The target was a VOC family protein from Micrococcales, or possibly one domain of it: MIELALDTADVAAVGPFWAALLTGDAGALDGDDVVDPTGRMPILWFQHTEPHATPRQRFHLDVWVPHDTAAGRIAAAVAAGGRVVDATQAPSFTVLADAEGNRACVCTMLGR

The starting design was a 79-residue minibinder: GLKKLATYEFKSDDDDSVLATLYEVDTDDVKGLILIWTQYVNGDPTVNVARFGDDAADDPNPSSSIPEEILDEIEEILQ

A model of the two together, with the target as the first chain:
């Protein structure tokens, strides 16, 4: 089994964002994990840390989607607590962040 | 170049497994690891790429850190 790990001081603040981004369901959480209820992804595990002023991210996630679904995925992630950090390269990619500033991109082939 | 290091299997229900593939990227400009898997969200394909390494995790531009042959594969899946 393989897991992705993110450091956070507050799983409740960031977890729904990552769940919505990865699974389409902001409630796809089991304790400190984002899980696909059908088991079709690596687990994203939230490692508890003390509060930190800057993101402590060790990987960058690019979520590649069909271009006509991108706006919906972005909207769901924002509704779950994320924000759009940089849309200047849309539709190629849009940079999102969770409440602690950890970043991910929603990407399409339409800008390629 | 691009070198496949490992493949990980995640069992779904009675149907198909999902495979995550770990690659090493080692070019003049980029060194790092990428983990790639495909899953379906509301019936639509999603290709997830996790980029690790000195520059990859901080670089928001997916084209600068993902080899062209992987981008071609993603394009084929998303069609």
């Amino acid at each position: 089994m393989i897991e992705l790990a993110l450091d956070t001081a507050d799983v409740a603040a960031v977890g729904p964002f990552w769940a919505a981004l990865l699974t389409g369901d902001a409630g796809a959480l089991d304790g400190d994990d984002v899980v696909d209820p059908t088991g079709r992804m690596p687990i994203l595990w939230f490692q508890h840390t003390e509060p930190h002023a800057t993101p402590r991210q060790r990987f960058h996630l690019d979520v590649w989607v069909p271009h006509d679904t991108a706006a919906g995925r972005i909207a769901a992630a924002v509704a779950a607590g994320g924000r759009v950090v940089d849309a200047t390269q849309a539709p190629s990619f849009t940079v999102l962040a969770d409440a602690e500033g950890n970043r991910a991109c929603v990407c399409t082939m339409l800008g390629r | 170049g691009l070198k496949k290091l490992a493949t990980y299997e995640f069992k779904s229900d009675d149907d198909d497994s999902v495979l995550a593939t770990l690659y090493e990227v080692d070019t003049d400009d980029v060194k790092g690891l990428i983990l790639i898997w495909t899953q379906y969200v509301n019936g639509d394909p999603t290709v997830n790429v996790a980029r690790f390494g000195d520059d990859a995790a901080d670089d928001p531009n997916p084209s600068s850190s993902i080899p062209e042959e992987i981008l071609d594969e993603i394009e084929e899946i998303l069609q």

The site centred on the target strand running from H60 to V65, with which binder strand 4 paired through the backbones of V47, V49 and R51. On one side, binder strands 1 and 3 and an adjoining loop covered target I2, L4 and R40 to P42. On the other, a binder loop and helix 1 surrounded target W64, near F93, M109 and R112. All structures were computed, and every verdict on binding is a prediction drawn from the modelled interface, not a measurement. Each mutant was compared with its parent, the best design up to that point. Its mutations were made together, so their individual roles can only be inferred.

S12E+V18Q+V41S was predicted to be neutral, and the starting design remained the parent. In strand 3, the small serine gave up the packing of V41 against target T23 and R73. Among the loop residues, Q18 still lay against target R40, whereas E12 left it despite their opposite charges. Binder F10 gained contact with that arginine, perhaps offsetting the losses.

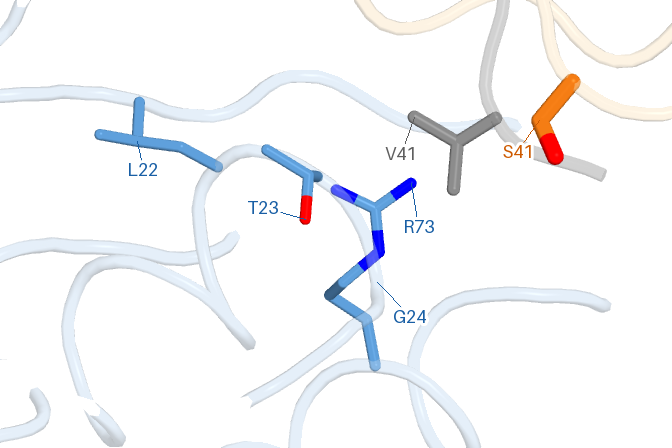
V41S beside target L22, T23, G24 and R73, with the old side chain in gray, the new one in orange and target residues in blue. The close-ups each come from a single predicted structure, whose polar contacts are dashed; only those that persist from model to model count as bonds in the text.

With T46S+F52Y+I74Q, the modelled interaction got weaker. S46 preserved the hydrogen bond from strand 4 to target R73, but Y52 kept target F59 while losing L4. In helix 1, glutamine abandoned the contacts of I74 with target W64 and M109. Adding polarity at these hydrophobic contacts was the likelier cost.

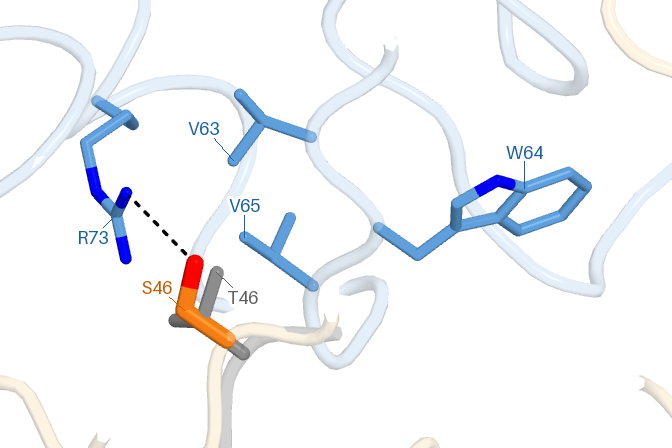
T46S near target V63, W64, V65 and R73.

F10L+S12A+Q39P+T46V was predicted to be strongly deleterious. No reliable complex emerged, so only the parent's contacts offered clues. Valine lacks the hydroxyl with which T46 could bond to target R73. Proline removed the Q39 side chain that bonded to the target L22 backbone, and may also have distorted strand 3.

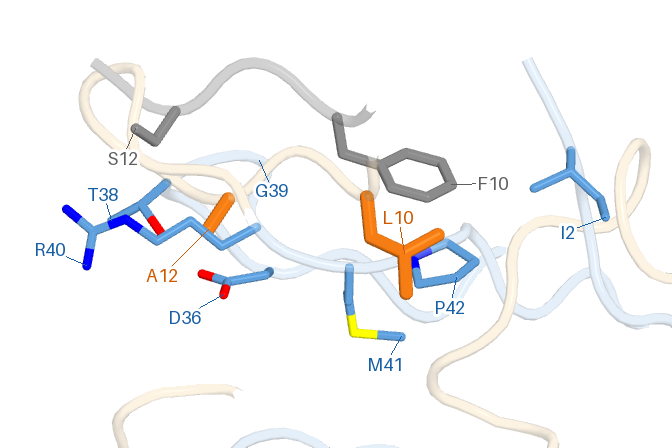
F10L and S12A, superimposed on the parent's pose, near target I2 and R40 to P42.

Y8K+N48V+I66V left predicted affinity essentially unchanged, and was not retained. V48 gave strand 4 a nonpolar contact with target L22 and L61, which asparagine had only grazed. However, K8 lost target I2 and the shorter V66 no longer reached target W64, so gains and losses may have cancelled.

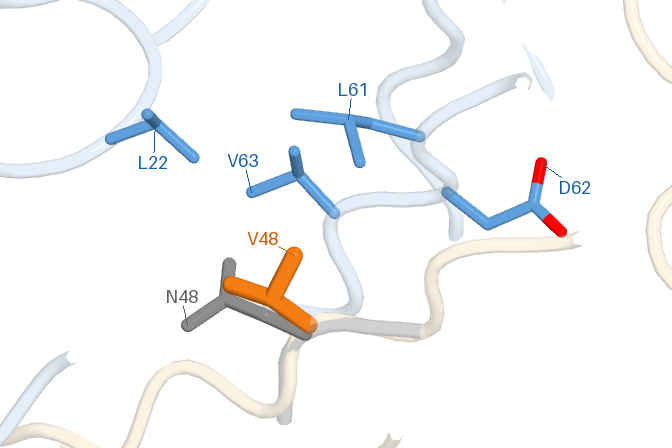
N48V among target L22, L61, D62 and V63.

S17D+T38S+S63F was predicted to stabilize the complex and became the parent. Loop residue S63 had made no lasting contact, whereas phenylalanine settled against target W64, S92 and F93, extending an aromatic cluster. D17 stayed clear of the target and S38 only brushed target R40. The new ring was therefore the most plausible source of the gain, which came despite the loss of the bond from binder Q39 to the target L22 backbone.

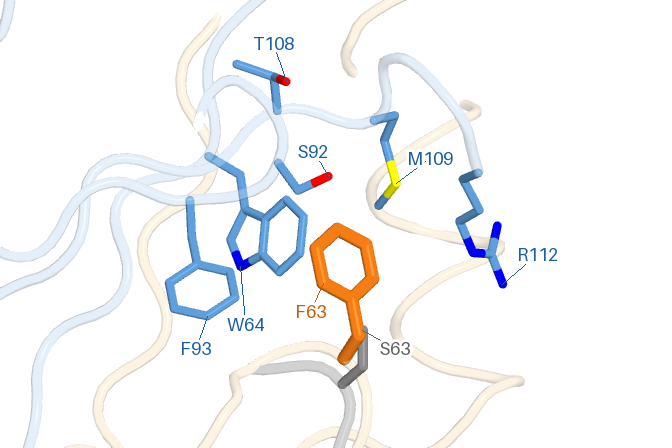
S63F with target W64, S92 and F93.

For F52R+A56W+D59T+P62K, predicted affinity decreased sharply, and the binder could not be placed with confidence. Binder F52 had covered target L4 and F59, while binder P62 had nestled among target W64, F93 and C107. Long, charged side chains probably suited neither nonpolar patch. Positions 56 and 59 had offered little or no contact.

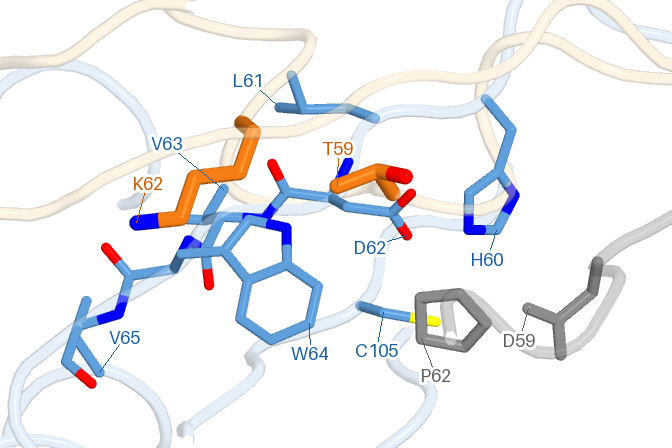
P62K and D59T, superimposed on the parent's pose, beside target H60 to V65.

D13W+W37V+D59N was expected to hurt severely, and it too yielded no dependable structure. The two loop aspartates had been peripheral, but W37 in strand 3 had spanned target L4, M41 and P42. Valine suits a strand, yet is probably too small to fill the space of an indole ring.

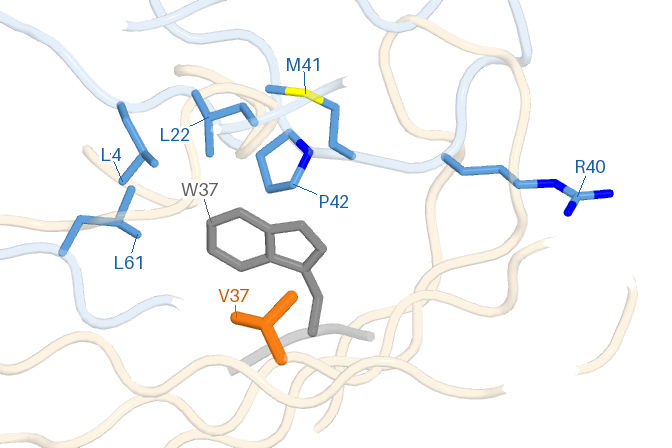
W37V, superimposed on the parent's pose, near target L4, M41, P42 and L61.

The modelled interaction weakened with F10S+S12T+A56T+D72E. Serine surrendered the hydrophobic contact of F10 with target M41 and P42. Although E72 kept its negative charge, it did not reproduce the salt bridge to target R112, suggesting that geometry mattered as well. Neither threonine added an appreciable contact.

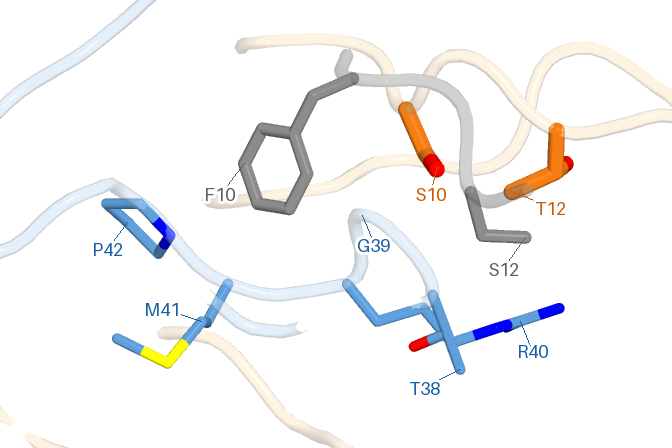
F10S and S12T alongside target T38 to P42.

F52N+N61S+F63Y was predicted to destabilize the complex greatly, leaving its arrangement uncertain. Asparagine removed the ring that had lain on target L4 and F59. The other mutations altered loop residues that had both touched target F93, shortening one and adding a hydroxyl to the other. Any of these could have contributed.

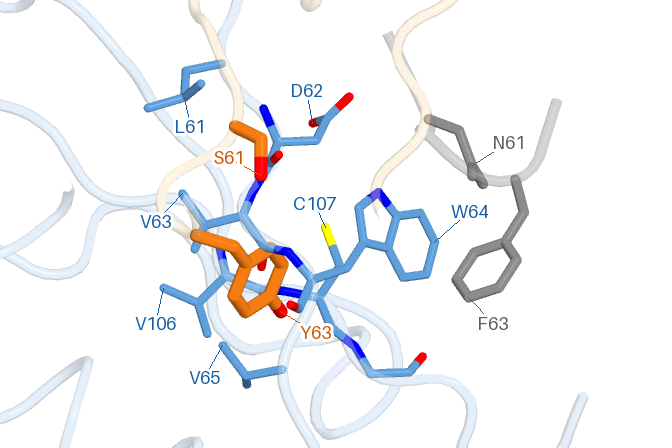
F63Y and N61S, superimposed on the parent's pose, near target D62, W64 and C107.

K11Y+E68D+L71R decreased predicted affinity. In helix 1, R71 retained target M109 but lost W64, and brought a positive charge near target R112. The salt bridges to that arginine from binder positions 68 and 72 disappeared, and binder F63 lost target S92 and F93. Y11 merely skimmed the target, offering little compensation.

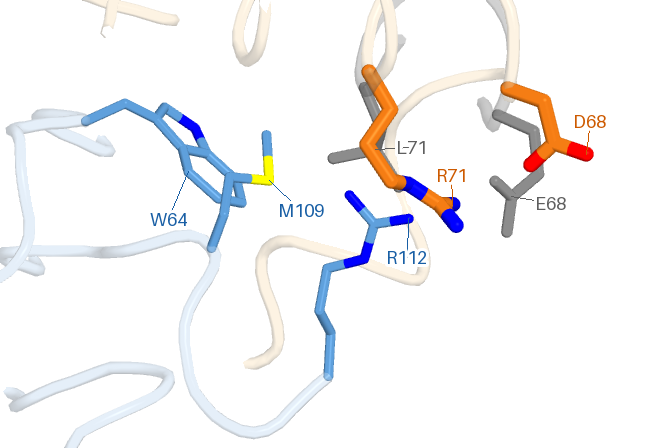
L71R and E68D facing target W64, M109 and R112.

L35S+Q39E+L78F was expected to be highly deleterious. Near the end of helix 1, F78 kept target W64 and V65 and added P66. In strand 3, however, S35 lost target I2, and E39 replaced a hydrogen bond to target D36 with an opposing negative charge. Lost packing and repulsion apparently outweighed both the larger ring and new bonds from binder G53 and D54 to target R58.

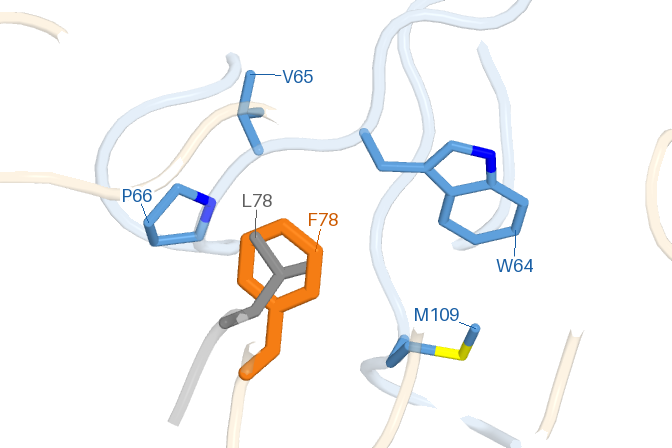
L78F against target W64, V65, P66 and M109.

S38D+T46M+F63N was predicted to destabilize the complex. N63 formed a hydrogen bond to target S92 but forfeited the aromatic packing on W64 and F93. M46 made the opposite exchange, giving up the bond to target R73 for nonpolar contact with L22, V63 and V65. D38 remained marginal to the interface.

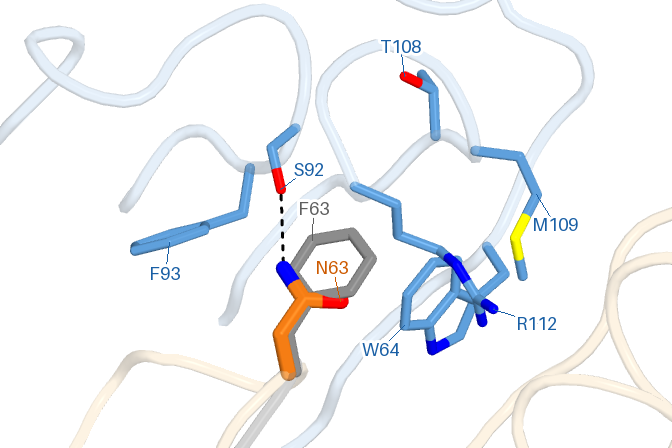
F63N near target W64, S92 and F93.

Predicted affinity also fell with T46M+N48L+E75V. Both new strand 4 side chains rested on target L22 and V63, and V75 still touched target M109. The hydrogen bond to target R73 and the salt bridge from position 75 to target R112 were gone, however. Extra hydrophobic contact seemed a poor substitute for these polar pairings.

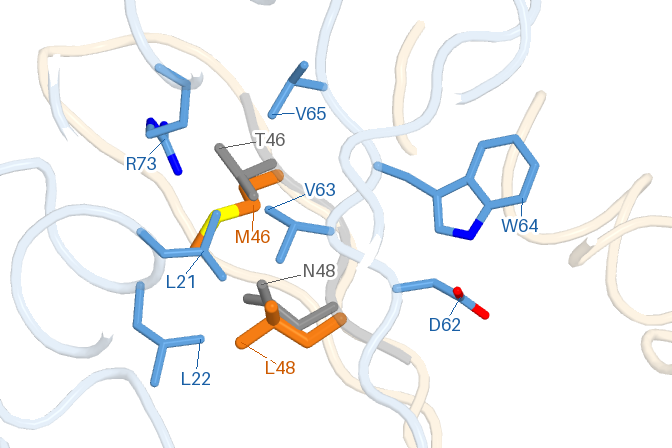
T46M and N48L beside target L22, V63 and R73.

F10R+V49N+N61F was expected to hurt greatly, and no credible binding mode was found. Arginine put a positive charge where F10 had covered target M41 and P42, next to target R40. V49 had paired with the target D62 backbone and touched target W64, and asparagine, which favors strands less, may have loosened that pairing. The effect of F61 could not be judged.

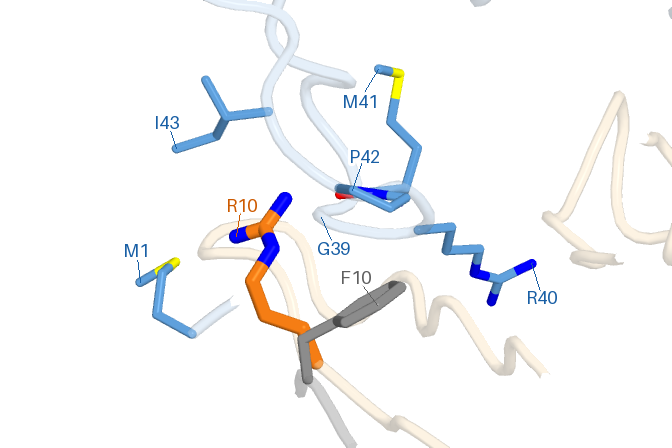
F10R, superimposed on the parent's pose, near target R40, M41 and P42.

Y8F+S38A+N42Y+L71E made the modelled interaction weaker. F8 preserved contact with target I2, and Y42 gained a hydrogen bond to the target G24 backbone. E71 formed a salt bridge with target R112, but binder E68 lost its own, and the leucine's packing on target W64 and M109 vanished. Binder F63 again lost target S92 and F93, suggesting that L71 supported the wider cluster.

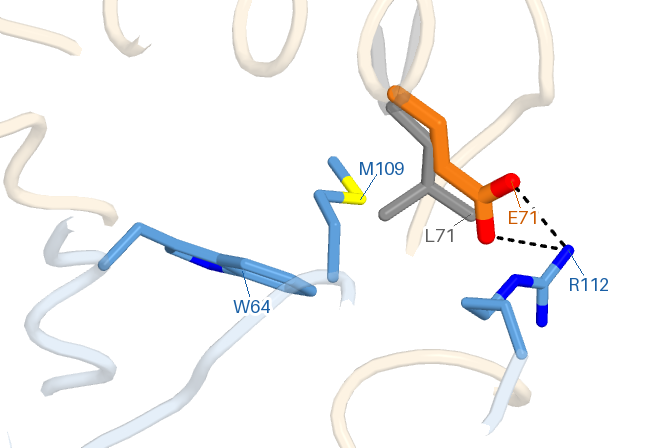
L71E with target W64, M109 and R112.

F10L+V18A+V30F+Q39N was predicted to be beneficial and replaced the parent. L10 retained target M41 and P42 and added R40, which A18 still reached. N39 exchanged the hydrogen bond with target D36 for one to the target L22 backbone, and also leaned on R40. Binder W37 gained target L61, while F30 made no persistent contact. A closer fit around target R40 may explain the gain, and F10L had evidently been tolerable in itself, despite appearing in an earlier unfavorable mutant.

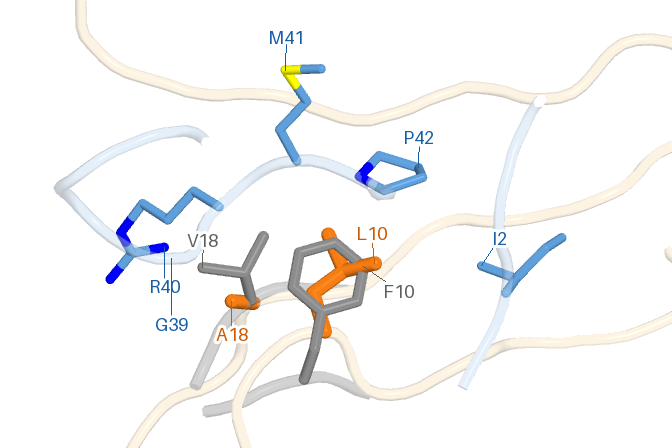
F10L and V18A around target R40, M41 and P42.

Y8D+D44E+E68Y+L71N caused a large decrease in predicted affinity. D8 still contacted target I2, now bonding to its backbone, and E44 stayed on target T69. Helix 1 fared worse: N71 lost target W64 and scarcely reached M109, and the salt bridges to target R112 from binder positions 68, 72 and 75 all disappeared. Disengagement of the helix was the probable cause.

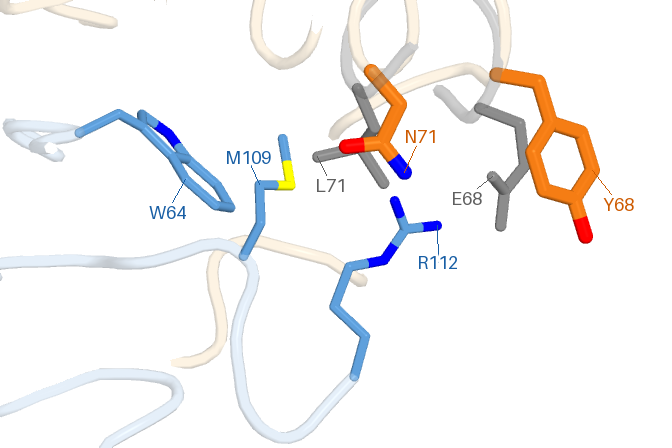
L71N and E68Y opposite target W64, M109 and R112.

The best design overall carried S17D+T38S+S63F and F10L+V18A+V30F+Q39N. Its interface was modelled with confidence and was predicted to be stronger than that of the starting design.

Its sequence was: GLKKLATYELKSDDDDDALATLYEVDTDDFKGLILIWSNYVNGDPTVNVARFGDDAADDPNPFSSIPEEILDEIEEILQ

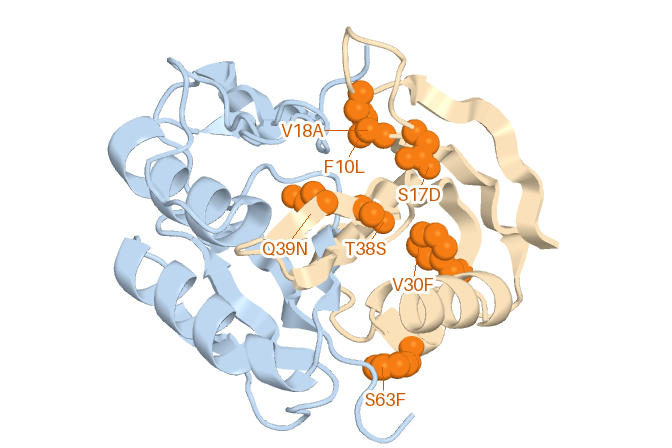
The final complex, with the target in pale blue, the binder in pale orange and side chains that differ from the start as orange spheres.

Taken together, the predictions favored a binder that paired V47, V49 and R51 with the target's exposed strand and placed nonpolar side chains on both flanks. Around target W64, F93 and M109, they favored binder P62, a phenylalanine at 63 and aliphatic residues at 71 and 74. Across target I2, L4, F59, M41 and P42, they favored L35, the rings of W37 and F52, and leucine or phenylalanine at 10. The preferred polar contacts were a small hydroxyl-bearing residue at 46 for target R73, a neutral amide at 39, and E68, D72 and E75 around target R112.

The changes to avoid, judged from mutations made in combination, were polar or charged replacements in the hydrophobic patches, a much smaller residue at 37, an acid facing target D36 and loss of the salt bridges to target R112. New contacts at the margins did not appear to repay such losses.